The target was a DndE family protein from Methanomethylophilus alvi: MIDTMSSKLKLSKVATQQVDALSKVLGLKRNIICRIALGMSVNLENPPNDEKDTSGQEFNQSTIVGVDEMILTALIANQYKCRIDPDKFFSTYVRLEIVRGLDLMYKIYMRINSPTEFMKEICKLA

The starting binder was a nanobody, numbered sequentially along its chain: EVQLVESGGGLVQAGGSLRLSCVASGIVDSINNMAWYRQPPGNERDWVATIFRGDTDYADSVKGRFTVSRDNAKNTLYLQMNSLEPEDTATYYCWDFERDIWGQGTLVTVSS

In silico complex, binder last:
Amino acid sequence: MIDTMSSKLKLSKVATQQVDALSKVLGLKRNIICRIALGMSVNLENPPNDEKDTSGQEFNQSTIVGVDEMILTALIANQYKCRIDPDKFFSTYVRLEIVRGLDLMYKIYMRINSPTEFMKEICKLA
Amino acid sequence: EVQLVESGGGLVQAGGSLRLSCVASGIVDSINNMAWYRQPPGNERDWVATIFRGDTDYADSVKGRFTVSRDNAKNTLYLQMNSLEPEDTATYYCWDFERDIWGQGTLVTVSS
Repeated sequence: MIDTMSSKLKLSKVATQQVDALSKVLGLKRNIICRIALGMSVNLENPPNDEKDTSGQEFNQSTIVGVDEMILTALIANQYKCRIDPDKFFSTYVRLEIVRGLDLMYKIYMRINSPTEFMKEICKLA
Repeated sequence: EVQLVESGGGLVQAGGSLRLSCVASGIVDSINNMAWYRQPPGNERDWVATIFRGDTDYADSVKGRFTVSRDNAKNTLYLQMNSLEPEDTATYYCWDFERDIWGQGTLVTVSS
């Protein structure tokens, strides 16, 4: 199941640039950047806006979601106030959350410009 | 190779205005994600303003007085500074986040 086309997502070109830039300045792998972005975005009350560009970097579900599909599905469904299509879980819903989360991370880093202070800022909820 | 060059700094009386420019030279498609920072004498570099694709954001200390804008056709970032205060005295730097490059800075001195 998770090895089908639905187990892959492709970011926009802009989001790919954001992942690359954040990976460089934070010294973290791309999948780690995406996992942080996902966590920040699913914590928000409203669902992310649509993003139609899927011409960027591809990721597999196992490197982003791992074993958390059920809890992430519940969190995303709560944002939409309805059940989400499980065939589109990774390729669409997780992708949109990552795109929004990357925007948030990017804006925060542009204001802080310090890896240490950035990590403090995104971790202060823990 | 892309280089950033700031200009427009100088001496101005409190309450006055200046417009800073940051020109990106070299082979540049766009300057979409840029920021202004400033370093007051003897202090650390502080964030001033960000432009991210069309969204702008400002430090509380400059909000309402400073405006960041860009002209992608000229690969130029601007900072319009109004109602300047002596506390705005600093070397102002532009930063291109995507390329992780800084300009050399332009000095702004605001006298009482």

Every structure and binding outcome here came from computation, and none from measurement.

Trial 1, R53K in CDR2, was predicted to boost binding. The arginine had rested against target V14, whereas the lysine formed a salt bridge with target D103. Pairing the positive charge probably helped in this setting, although binder F97 lost its contact with target L22. This variant became the reference, the design on which further mutations were made and judged.

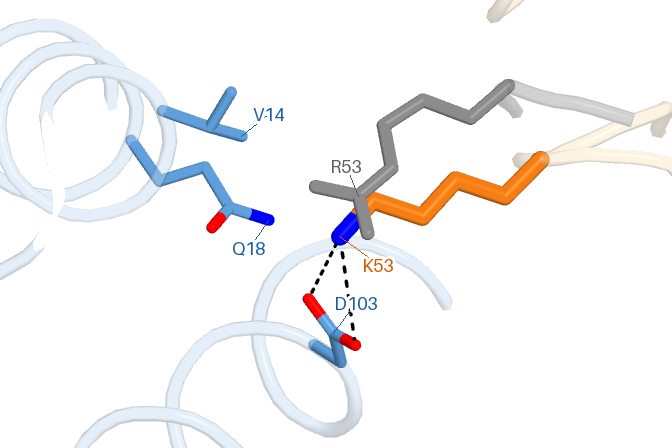
R53K near target V14, Q18 and D103, with the old side chain gray, the new one orange and target residues blue. The close-ups each come from a single predicted structure, whose polar contacts are dashed; the text goes by what most predictions agree on, which may be fewer bonds.

In trial 2, F52S in CDR2 sent computed binding sharply down. The phenylalanine had lain against target D103, Y106 and K107, and with serine no reliable pose emerged. A small polar group presumably could not replace the broad face of the ring.

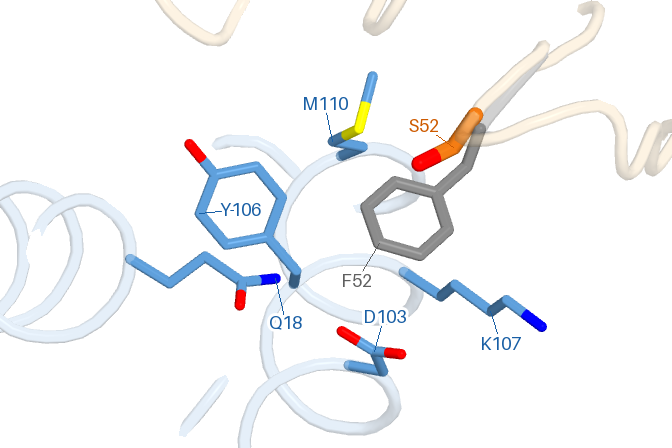
F52S laid onto the earlier pose, with target D103, Y106, K107 and M110.

Trial 3 made F97V in CDR3 and gave a much poorer predicted binder. F97 had covered a largely hydrophobic patch of target V25, Y106, Y109 and M110, but the variant could not be placed with confidence. Valine, though nonpolar, may have been too short or unsuitably shaped.

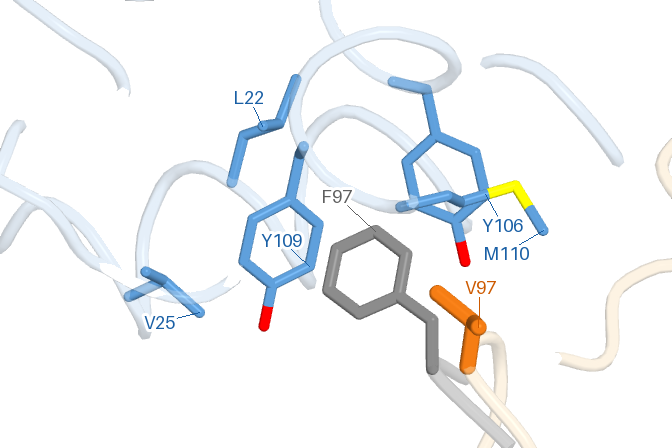
F97V among target L22, V25, Y106, Y109 and M110.

With F97L in trial 4, computed binding went up. Leucine kept the contacts with target V25, Y106, Y109 and M110, so this patch did not require an aromatic ring. Nearby, binder E98 gained a backbone hydrogen bond to target Y106, and binder D100 met target V25, suggesting that leucine let CDR3 settle more favorably. F97L joined R53K in the reference.

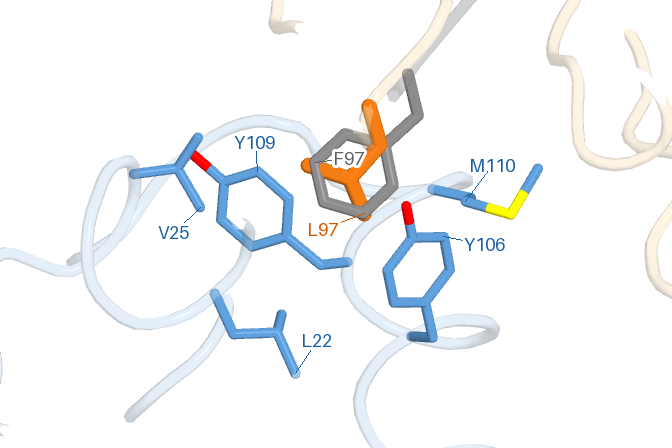
F97L among target L22, V25, Y106, Y109 and M110.

Trial 5, E98D in CDR3, was predicted to diminish binding greatly. The backbone hydrogen bond to target Y106 disappeared, and aspartate found no lasting partner. The pose shifted: binder F52 lost target K107 and M110, while binder Y37 came against target R111. In this background, shortening the side chain apparently disturbed the wider interface even though the charge was preserved.

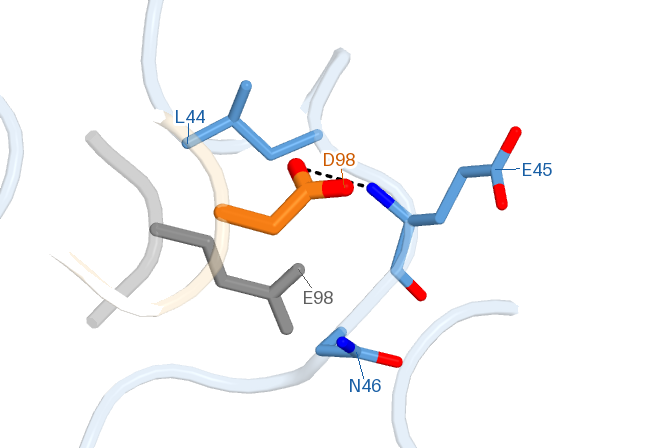
E98D with the old binder laid onto the new pose, showing target L44, E45 and N46.

Trial 6 placed I51Y in CDR2, and computed binding fell steeply. Both side chains only grazed target M110, so their direct contacts did not explain the result. Binder Y37, in the framework, lost a hydrogen bond to the backbone of target I112, which hinted that the bulky tyrosine acted indirectly through the nanobody's own packing.

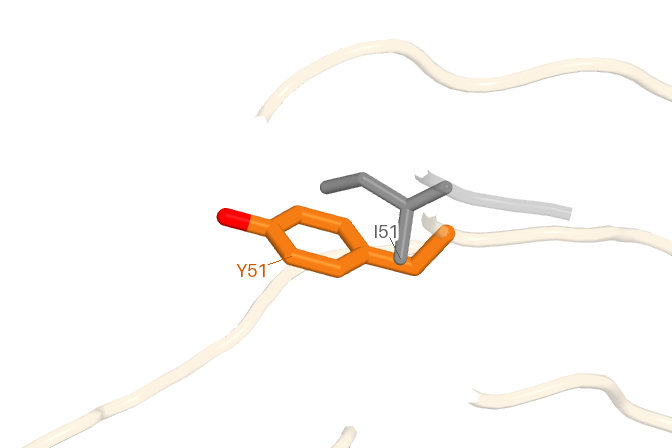
I51Y, with no target residue near enough to be drawn.

Trial 7 combined CDR1 and CDR3 mutations as A35I+L97R and was predicted to destabilize the complex severely. A35 had just brushed target M110, and isoleucine held no consistent contact. In a different pose, arginine kept only target Y109 from leucine's patch and hydrogen-bonded to the backbone of target Y109 and I112. A charge on that hydrophobic patch was a plausible cause, but neither mutation was tested alone.

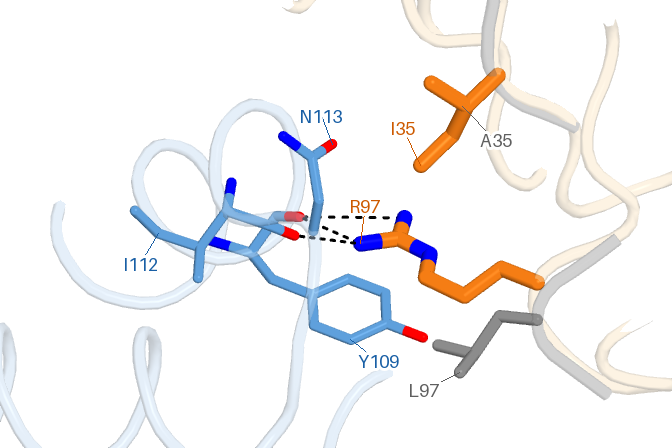
A35I+L97R with the old binder laid onto the new pose, showing target Y109, I112 and N113.

I51S+W95V, in trial 8, made a far poorer predicted binder. W95 in CDR3 had pressed against target Y109, M110 and N113, while I51 scarcely reached the target. The variant had no dependable pose. Losing the large indole surface may have been costly, though a structural effect of serine could not be excluded.

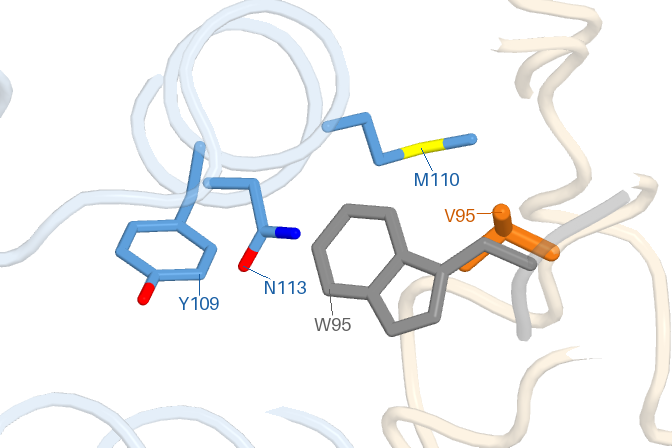
W95V laid onto the earlier pose, with target Y109, M110 and N113.

In trial 9, L97I drove computed binding far down. Leucine's packing with target V25, Y106, Y109 and M110 gave way to an uncertain placement. Because the two residues are isomers, shape was the likely reason. Isoleucine, like valine, branches at the beta carbon next to the backbone, whereas leucine and phenylalanine branch one carbon farther out.

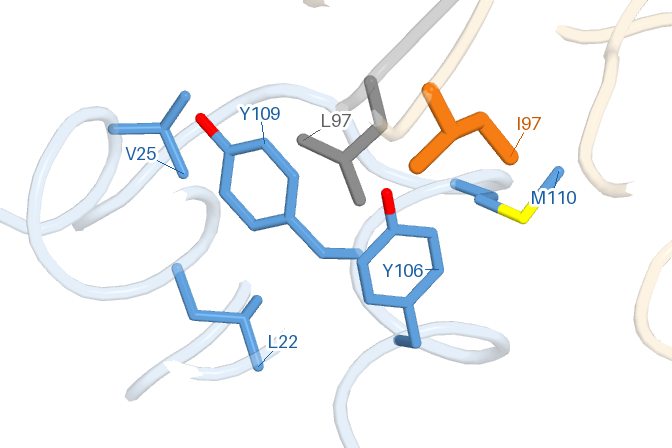
L97I laid onto the earlier pose, with target V25, Y106, Y109 and M110.

Trial 10, F52Y+E98D, was predicted to diminish binding heavily. F52 had contacted target D103, Y106, K107 and M110, and E98 had made its backbone hydrogen bond to target Y106, but no convincing pose remained. Since E98D alone had already been damaging on this reference, the effect of tyrosine's added hydroxyl stayed unresolved.

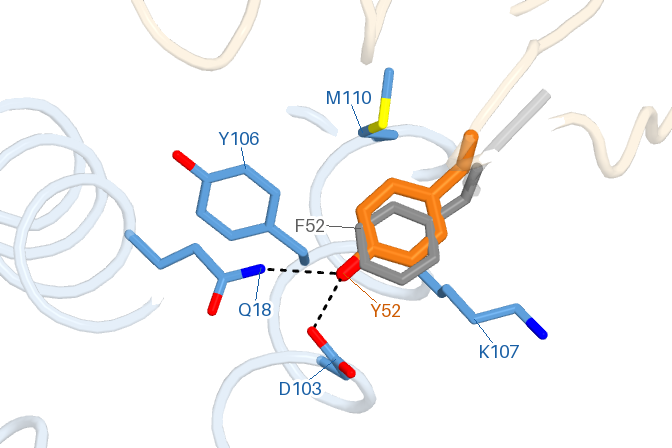
F52Y beside target D103, Y106, K107 and M110.

Trial 11 tested F52L and yielded a much poorer predicted binder. Without the ring against target D103, Y106, K107 and M110, the nanobody could not be positioned reliably. Taken with the serine result, this suggested that the site favored a flat aromatic face and that hydrophobicity alone was insufficient.

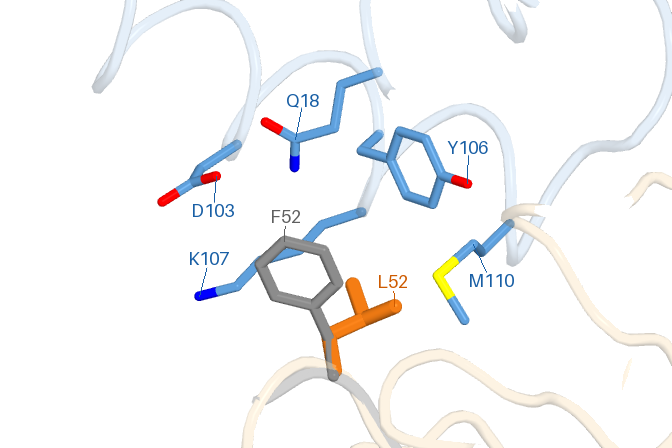
F52L laid onto the earlier pose, with target D103, Y106, K107 and M110.

With T50V+E98W in trial 12, computed binding went down. In CDR2, valine touched target M110 just as threonine had. Tryptophan kept the backbone hydrogen bond to target Y106 and added packing with target Q17. These contacts did not account for the decline, and the two effects could not be separated.

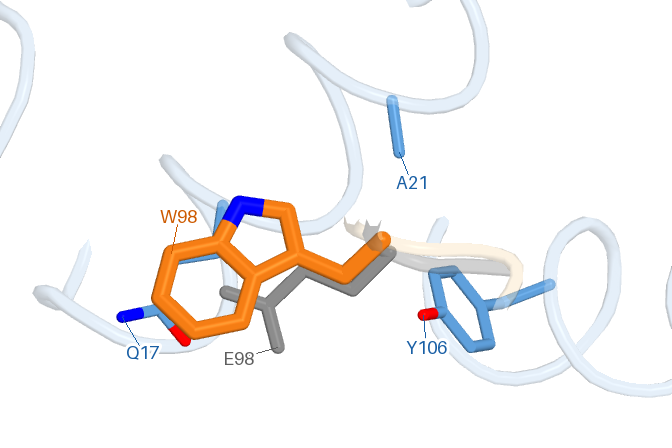
E98W near target Q17, A21 and Y106.

Trial 13, T50F+E98D, was predicted to stabilize the complex. Where threonine had reached only target M110, phenylalanine also met target K107 and R111, whose long aliphatic stems can support a ring. D98 lay against target Q17 and hydrogen-bonded to target Y106, replacing the earlier backbone bond. Binder N33 and K53 gained packing with target Y106 and D103, respectively, and binder Y37 gained a hydrogen bond to the backbone of target N113.

Given the poor showing of E98D alone, T50F probably drove the gain, perhaps by holding a pose in which aspartate became useful. T50F was never tested by itself, however, and both mutations entered the reference.

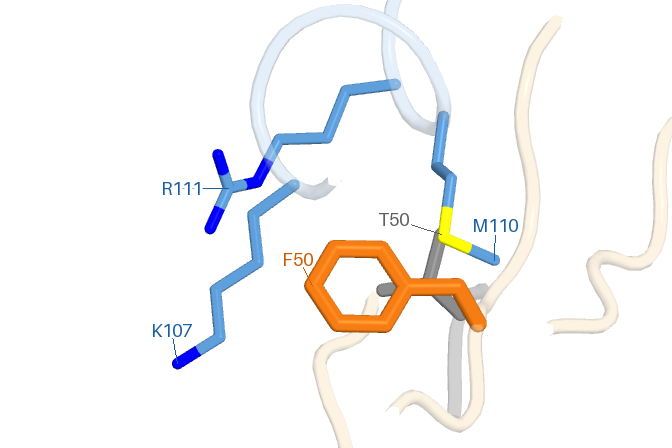
T50F beside target K107, M110 and R111.

Trial 14 repeated F52L on this reference, and computed binding dropped steeply. The contacts with target D103, Y106, K107 and M110 again gave way to an unreliable pose. The neighboring ring at binder position 50 apparently could not compensate.

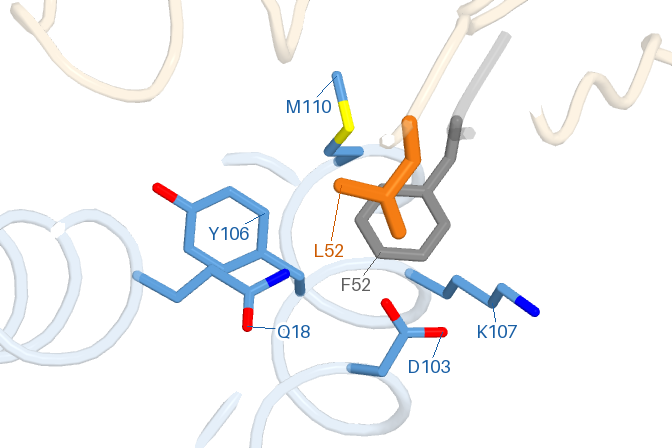
F52L beside target D103, Y106, K107 and M110.

In trial 15, F50W+F52A was predicted to destabilize the complex greatly. The two phenylalanines had together spanned target D103, Y106, K107, M110 and R111, and enlarging one while removing the other left no credible pose. The loss of F52 fitted the earlier pattern, but tryptophan's own effect remained unknown.

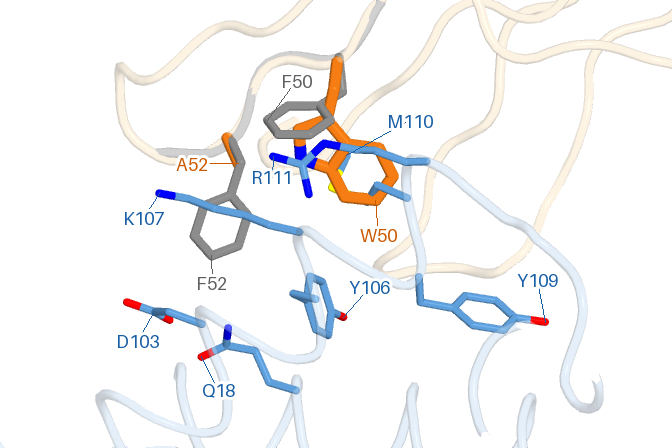
F50W+F52A laid onto the earlier pose, with target D103, Y106, K107, M110 and R111.

Trial 16, K53R, left computed binding essentially unchanged. Arginine retained the salt bridge to target D103 without lysine's additional packing there. Unlike the starting arginine, it reached the acid, which suggested that the charge pair mattered more than which base supplied it. The reference kept K53.

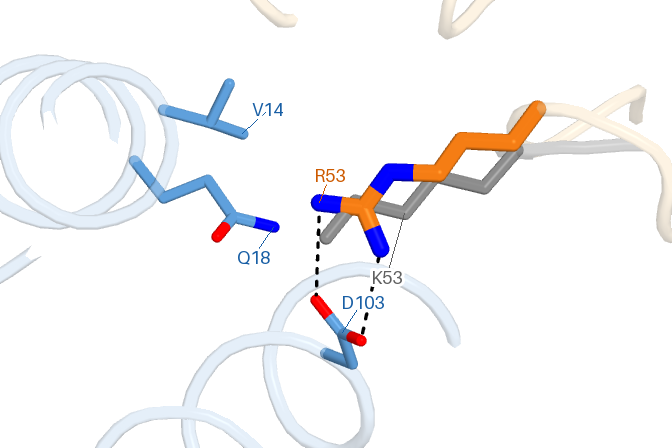
K53R near target V14, Q18 and D103.

The best design overall carried T50F+R53K+F97L+E98D and was a far better predicted binder than the start, with a confidently modelled interface: EVQLVESGGGLVQAGGSLRLSCVASGIVDSINNMAWYRQPPGNERDWVAFIFKGDTDYADSVKGRFTVSRDNAKNTLYLQMNSLEPEDTATYYCWDLDRDIWGQGTLVTVSS

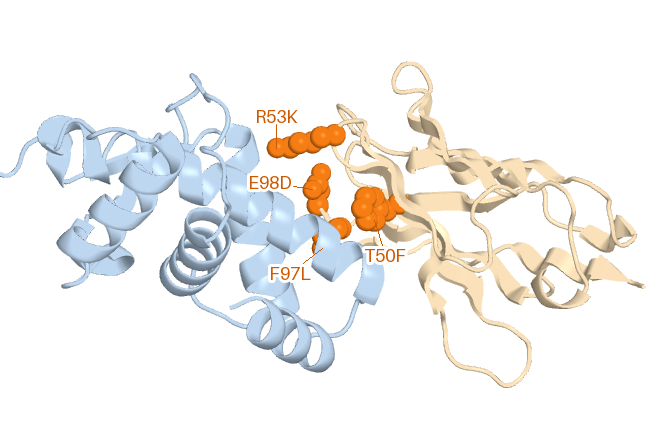
The final complex, with the target pale blue, the binder pale orange and the side chains of T50F+R53K+F97L+E98D as orange spheres.

The predictions favored a binder that covered the target's helical surface around Y106, Y109 and M110 with well-fitted hydrophobic side chains. In CDR2 this meant phenylalanine at 52, with another at 50 extending to target R111. In CDR3 it meant leucine at 97, alongside the retained W95. Charged residues bordered this core: a base at binder position 53 paired with target D103, and binder D98 bonded to target Y106 but was favored only together with F50. The final model also included contacts never probed by mutation, notably salt bridges from binder D55 and D57 to target K107 and R111, respectively, and hydrogen bonds from binder Y37 to the target backbone.

The predictions disfavored small or aliphatic residues at binder position 52, beta-branched residues at 97 and tyrosine at 51. Arginine at 97 and valine at 95 also fared poorly, though each was seen only in a double mutant. Above all, the modelled interface rewarded side-chain shape, and even conservative replacements had to be judged together with their neighbors.